User: The target is 7-carboxy-7-deazaguanine synthase QueE from Pseudonocardiaceae, possibly just one domain of it.

Target sequence: MADAFISFQGEGPMIGHRAAFVRISGHRGSDIAAWLECQRVDLLVLTGDEPLRQQQALVELARSVGTSVRLLVETQGTITPAREVAELVDVFVVNVKLAHSGVARTARIVPEAIAALAVTGKAHWKFVARTISDLGEIADLVEEFALRPVWVVPYGTTPAAVLDGQRRLADAVLGRGWNLSTRLHILL

Starting minibinder: MSESLKNKYREAAQEIAEHGSPHDFFEFLSDVRFELEAEGEASEEEIEELLDELFEDFLNEIQNR

Reply: All structures and effects here are computed, not measured, and come from comparing predicted interfaces.

User: The binder's S21 sits in a loop, with no steady target contact. What does S21H do?

Reply: It is predicted to stabilize the complex, and this design becomes the template. H21 hydrogen-bonds to target S7 and rests against target H185, while binder D24 gains a salt bridge to target R183. The larger side chain probably spans a gap that serine cannot.

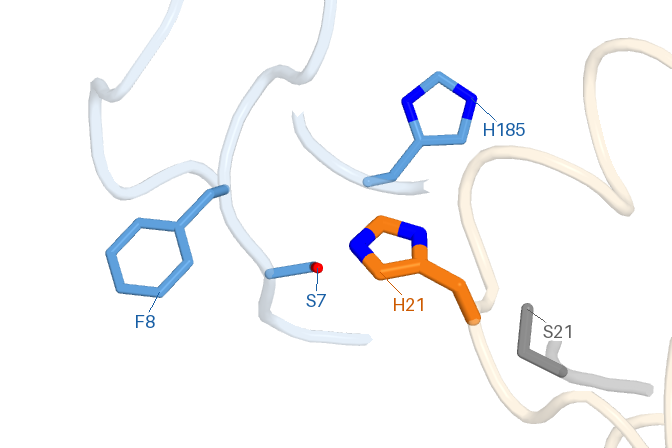
S21H near target S7, F8 and H185, with the old side chain gray, the new one orange and target residues blue. Here and below, any dashes link polar atoms that lie close in one sampled model; the discussion ignores those that don't recur across predictions.

User: What about E56S in the third helix, where the glutamate only grazes target M1?

Reply: The prediction is essentially unchanged, so the template stays. S56 has no lasting contact, and although binder S30 gains a hydrogen bond to target Q76, position 56 seems to contribute little.

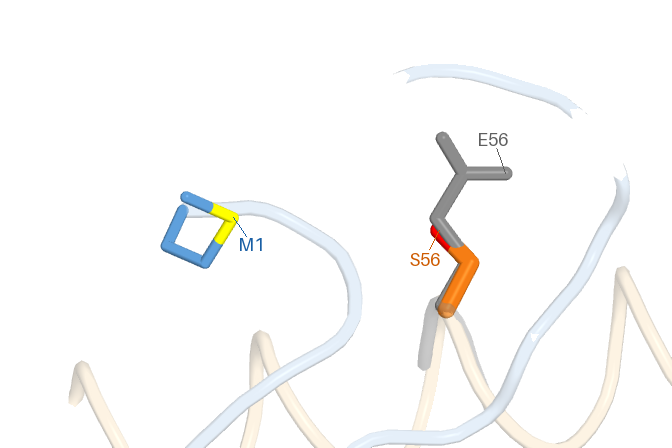
E56S beside target M1.

User: Next is F34L/L51S. F34, in the second helix, lies against target Q76, T78, K97, V103 and R108, and L51, in the third, against target D49.

Reply: The modelled interface improves, and both edits enter the template. L34 keeps Q76, K97 and V103, S51 hydrogen-bonds to target R23 and D49, and binder D31 gains a hydrogen bond to Q76. A hydroxyl plausibly suits that charged pair better than leucine does, but either edit could be responsible.

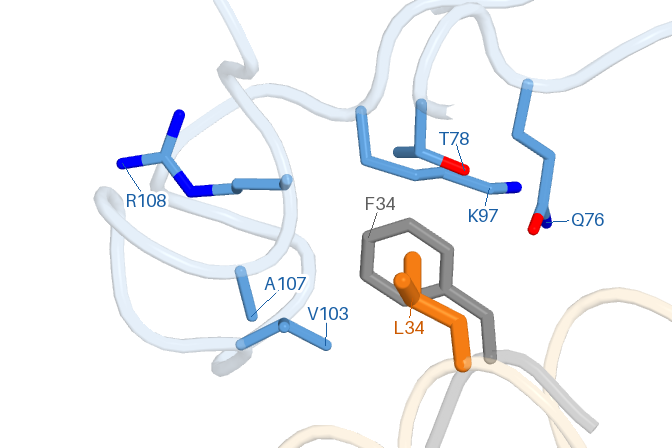
F34L among target Q76, T78, K97, V103, A107 and R108.

User: And P22Q/D31S, both in the second helix? P22 touches target F5, while D31 hydrogen-bonds to target Q76 and forms a salt bridge with target K97.

Reply: Predicted affinity falls sharply, and neither edit is kept. Q22 still touches F5, but S31 offers only a hydrogen bond to K97. Losing the charge pair is a likely cost, though replacing proline may also matter.

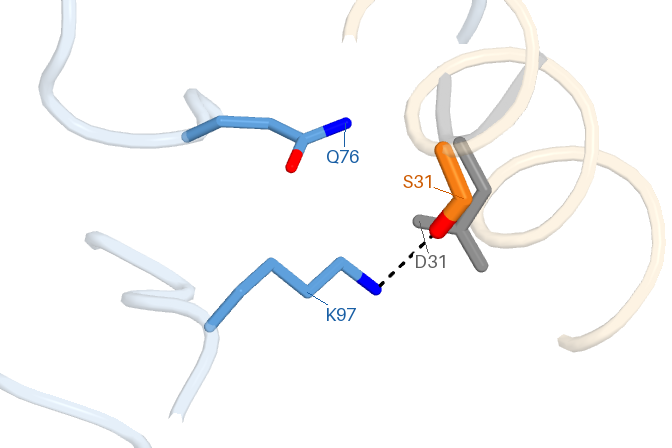
D31S with target Q76 and K97.

User: S51 hydrogen-bonds to target R23 and D49. How does S51F fare?

Reply: It comes out far behind in the prediction, so serine stays. F51 leans on D49 without those hydrogen bonds, and binder F55 loses its contact with R23. A bulky nonpolar ring appears ill suited to this charged spot.

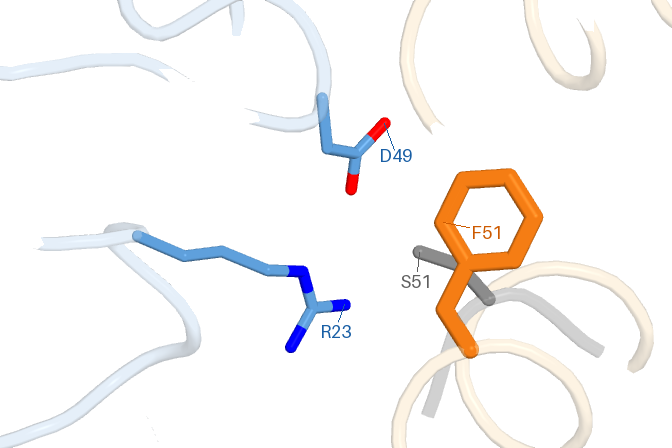
S51F next to target R23 and D49.

User: F26, in the second helix, nestles against target F5, F21, R23, T47 and G48. What happens with F26D?

Reply: This is expected to be a much weaker binder, and the template keeps F26. D26 forms a salt bridge with R23 and hydrogen-bonds to T47 and the G48 backbone, but no longer reaches F5 or F21. Binder D31 also loses its bond to target Q76. The new polar contacts probably cannot repay the lost hydrophobic packing and the cost of burying a charge.

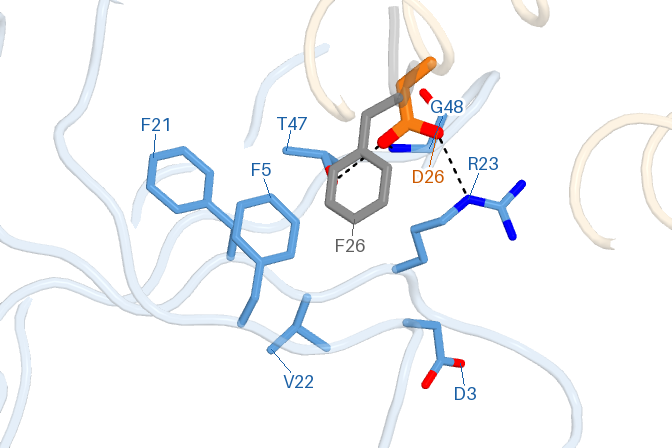
F26D amid target D3, F5, F21, V22, R23, T47 and G48.

User: What about F26N/S51N, changing both that ring on target F5 and F21 and the serine bonded to target R23 and D49?

Reply: The modelled interface deteriorates severely, and the pair is dropped. No reliable binding arrangement emerges, so there are no new contacts to interpret. Lost hydrophobic packing at 26 would fit the F26D result, but N51 may share the blame.

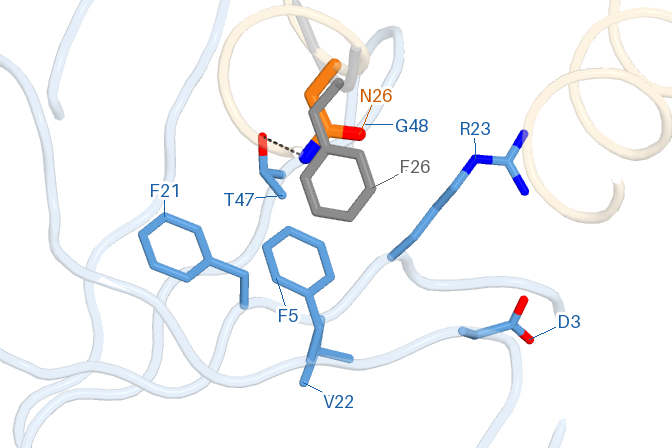
F26N shown with target D3, F5, F21, V22, R23, T47 and G48.

User: D31 pairs with target K97 and hydrogen-bonds to target Q76. What does D31A do alone?

Reply: It is predicted to destabilize the complex greatly, so D31 remains. The binder can no longer be placed with confidence. Alanine can make neither interaction, and with no other edit involved, this suggests the aspartate is an anchor.

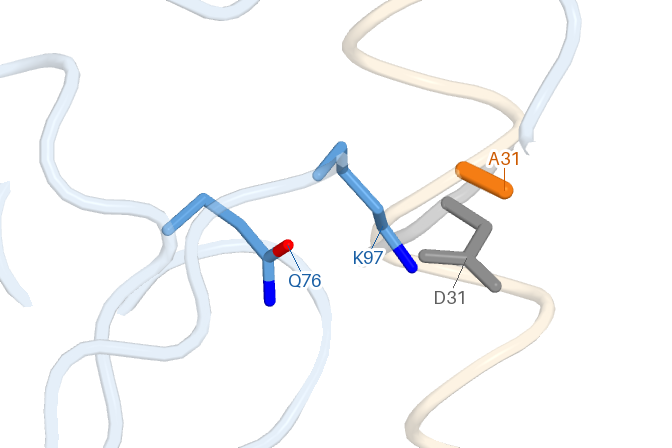
D31A near target Q76 and K97.

User: E35, in the second helix, just brushes target V103. What about E35I?

Reply: Predicted affinity falls, and the edit is left out. I35 makes the same marginal contact, so the contacts do not explain the decline.

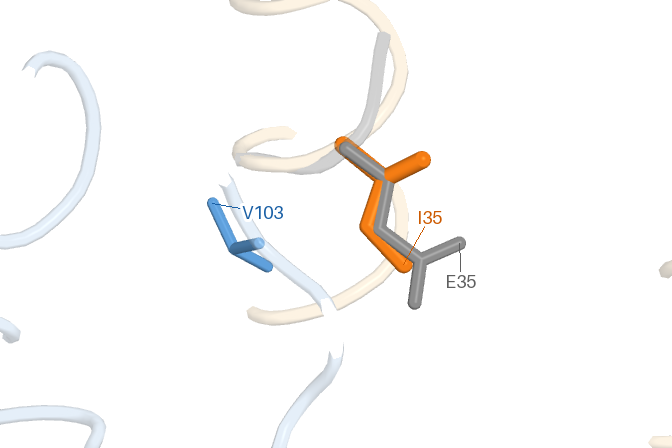
E35I beside target V103.

User: L59, in the third helix, rests on target F5. How does L59F compare?

Reply: The two are about level in the prediction, and the template keeps leucine. F59 only skims target A2 and F5, so its extra surface seems to go unused.

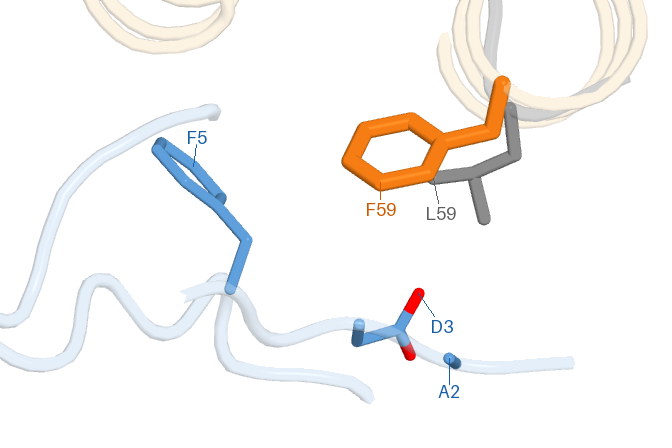
L59F with target A2, D3 and F5.

User: Next is L29E/F55A. L29, in the second helix, lightly touches target R23 and D49, while F55, in the third, lies against target D3 and R23.

Reply: This design comes out behind in the prediction and is set aside. E29 contacts target G48 and forms a salt bridge with R23, but sits close to the negative D49. A55 keeps R23 and loses D3. Charge repulsion, reduced packing or both could be the cause.

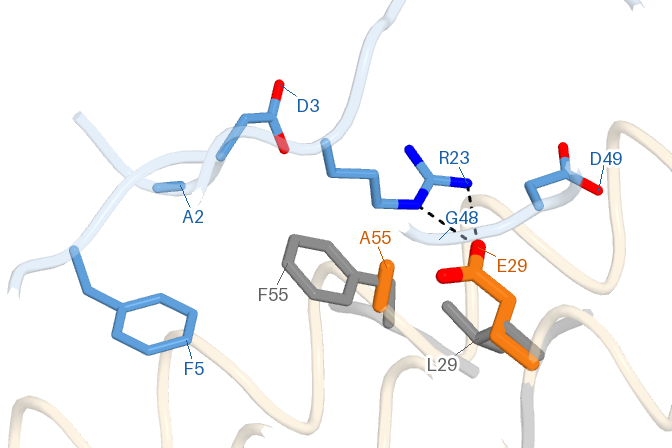
L29E/F55A among target A2, D3, F5, R23, G48 and D49.

User: Binder H23, in the second helix, touches target E11, F21 and H185 and hydrogen-bonds to target E74. What does H23F do?

Reply: Predicted affinity holds steady, and the template is unchanged. F23 keeps E11, F21 and H185 and adds target Q9, but loses the hydrogen bond. The gain and loss may cancel.

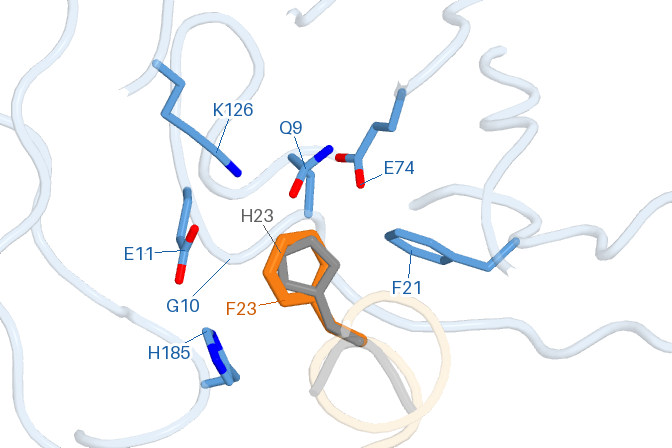
H23F with target Q9, G10, E11, F21, E74, K126 and H185.

User: And F26M/E61I? F26 contacts target F5, F21, R23, T47 and G48, while E61, in the third helix, has no consistent partner on the target.

Reply: The pair is expected to make a stronger binder and joins the template. M26 retains those contacts except F21, and I61 stays clear of the target. Flexible, nonpolar methionine may fit this site well, unlike the polar replacements, though an indirect effect of I61 cannot be excluded.

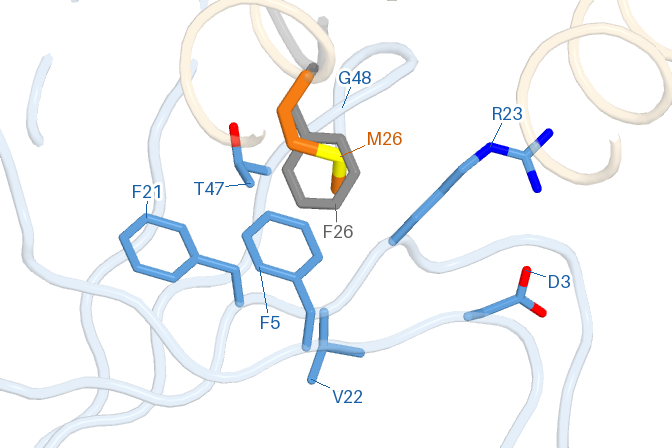
F26M amid target D3, F5, F21, V22, R23, T47 and G48.

User: E48D/N64H changes the third helix. E48 makes a glancing contact with target Q54, and N64 has no stable contact. What follows?

Reply: Predicted affinity rises, and both edits carry forward. Binder D48 forms a salt bridge with target R53, despite lying near the negative target D49, while binder E37 loses its own bridge to R53. H64 remains unengaged. The shorter acid may meet R53 more favorably, but its effect is not isolated.

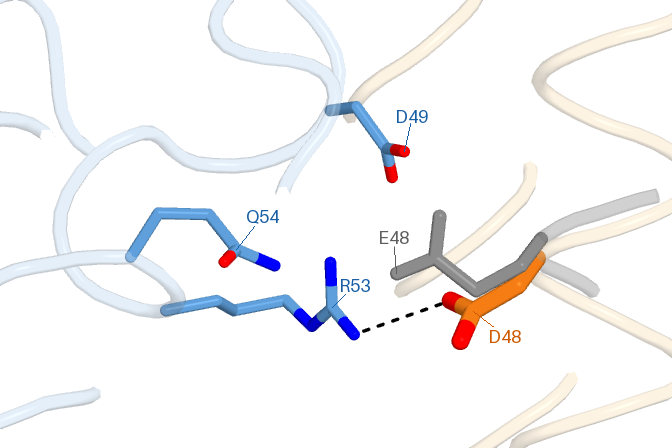
E48D near target D49, R53 and Q54.

User: Binder H23 now touches target F21 and hydrogen-bonds to target E74. What about H23Q?

Reply: The modelled interface improves, putting Q23 in the template. It hydrogen-bonds to the backbone of target G10 and lies against target F21 and H185. Binder E27 switches its salt bridge from target K126 to K97, while binder H21 loses its bond to the H185 backbone. The flexible amide probably reaches a backbone partner that neither ring engages.

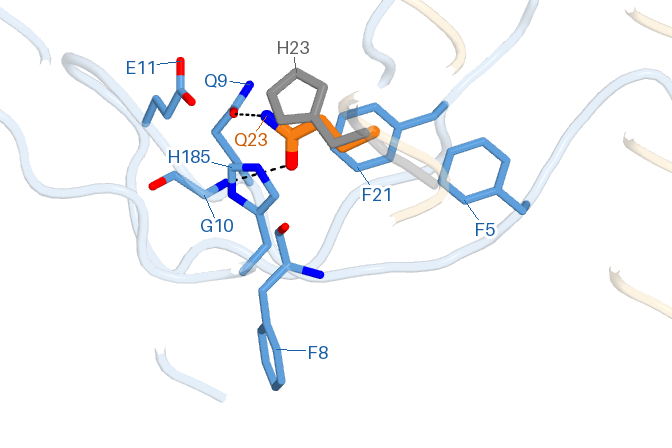
H23Q among target F5, F8, Q9, G10, E11, F21 and H185.

User: In this template, L59 rests on target A2. What does L59F do here?

Reply: It comes out ahead in the prediction and is adopted. F59 settles against target D3 and F5. The same edit is neutral on the earlier template, so the intervening changes may position the helix to make use of the ring.

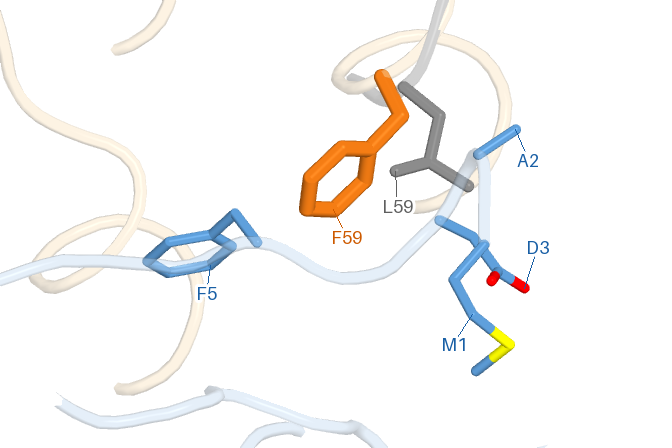
L59F with target M1, A2, D3 and F5.

User: What about E37M/F55V? E37, in the second helix, now lacks a steady target contact, and F55 lies against target D3 and R23.

Reply: The predicted interface is about as good as before, and neither edit is retained. M37 finds no partner, and V55 keeps both D3 and R23, which suggests an aromatic ring is not essential there.

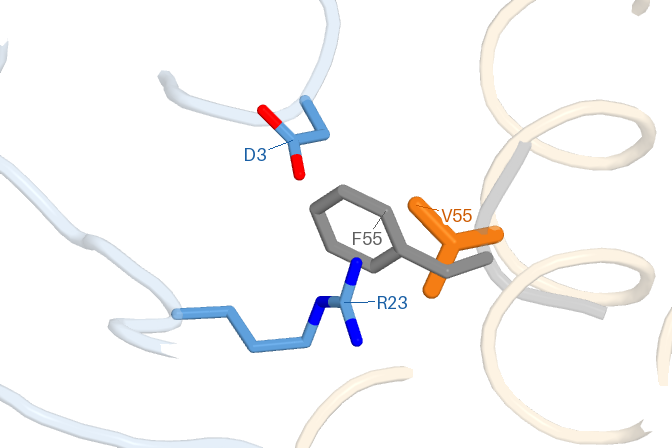
F55V beside target D3 and R23.

User: Which design is best overall, and what does this target want?

Reply: The best carries S21H/H23Q/F26M/F34L/E48D/L51S/L59F/E61I/N64H. It is expected to be a much stronger binder than the starting design, and its interface is confidently predicted.

Final sequence: MSESLKNKYREAAQEIAEHGHPQDFMEFLSDVRLELEAEGEASEEEIDELSDELFEDFFNIIQHR

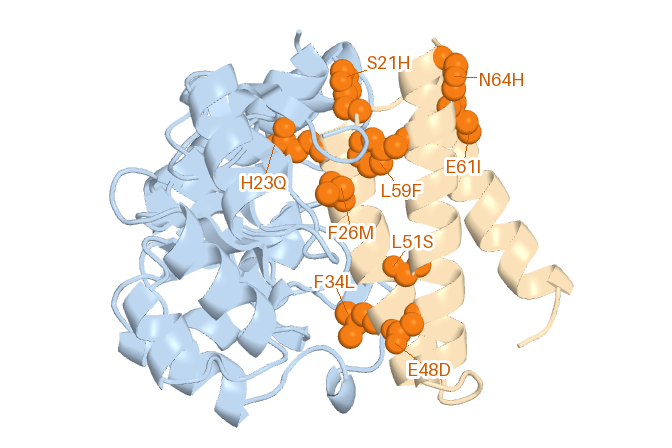
The whole final complex, with the target pale blue, the binder pale orange and side chains that differ from the start as orange spheres.

The predictions favor an interface carried by the binder's second and third helices. Position 26 calls for a sizeable nonpolar side chain, methionine or phenylalanine, against target F5, R23, T47 and G48. Position 31 calls for aspartate facing target K97 and Q76. At 51, a small serine that hydrogen-bonds to target R23 and D49 is preferred.

Around these anchors, the predictions favor histidine at 21 beside target H185, glutamine at 23 reaching the target backbone at G10, and, depending on the rest of the design, phenylalanine at 59 on target F5. Leucine at 34 by target V103 and aspartate at 48 by target R53 also appear suitable, though both arrive with other edits. Position 55 seems to accept phenylalanine or valine.

The predictions argue against a small polar or charged residue at 26, removing the acid at 31, a bulky ring at 51, isoleucine at 35, and combining glutamate at 29 with alanine at 55. A new salt bridge alone is no assurance of higher predicted affinity, especially when it displaces hydrophobic packing.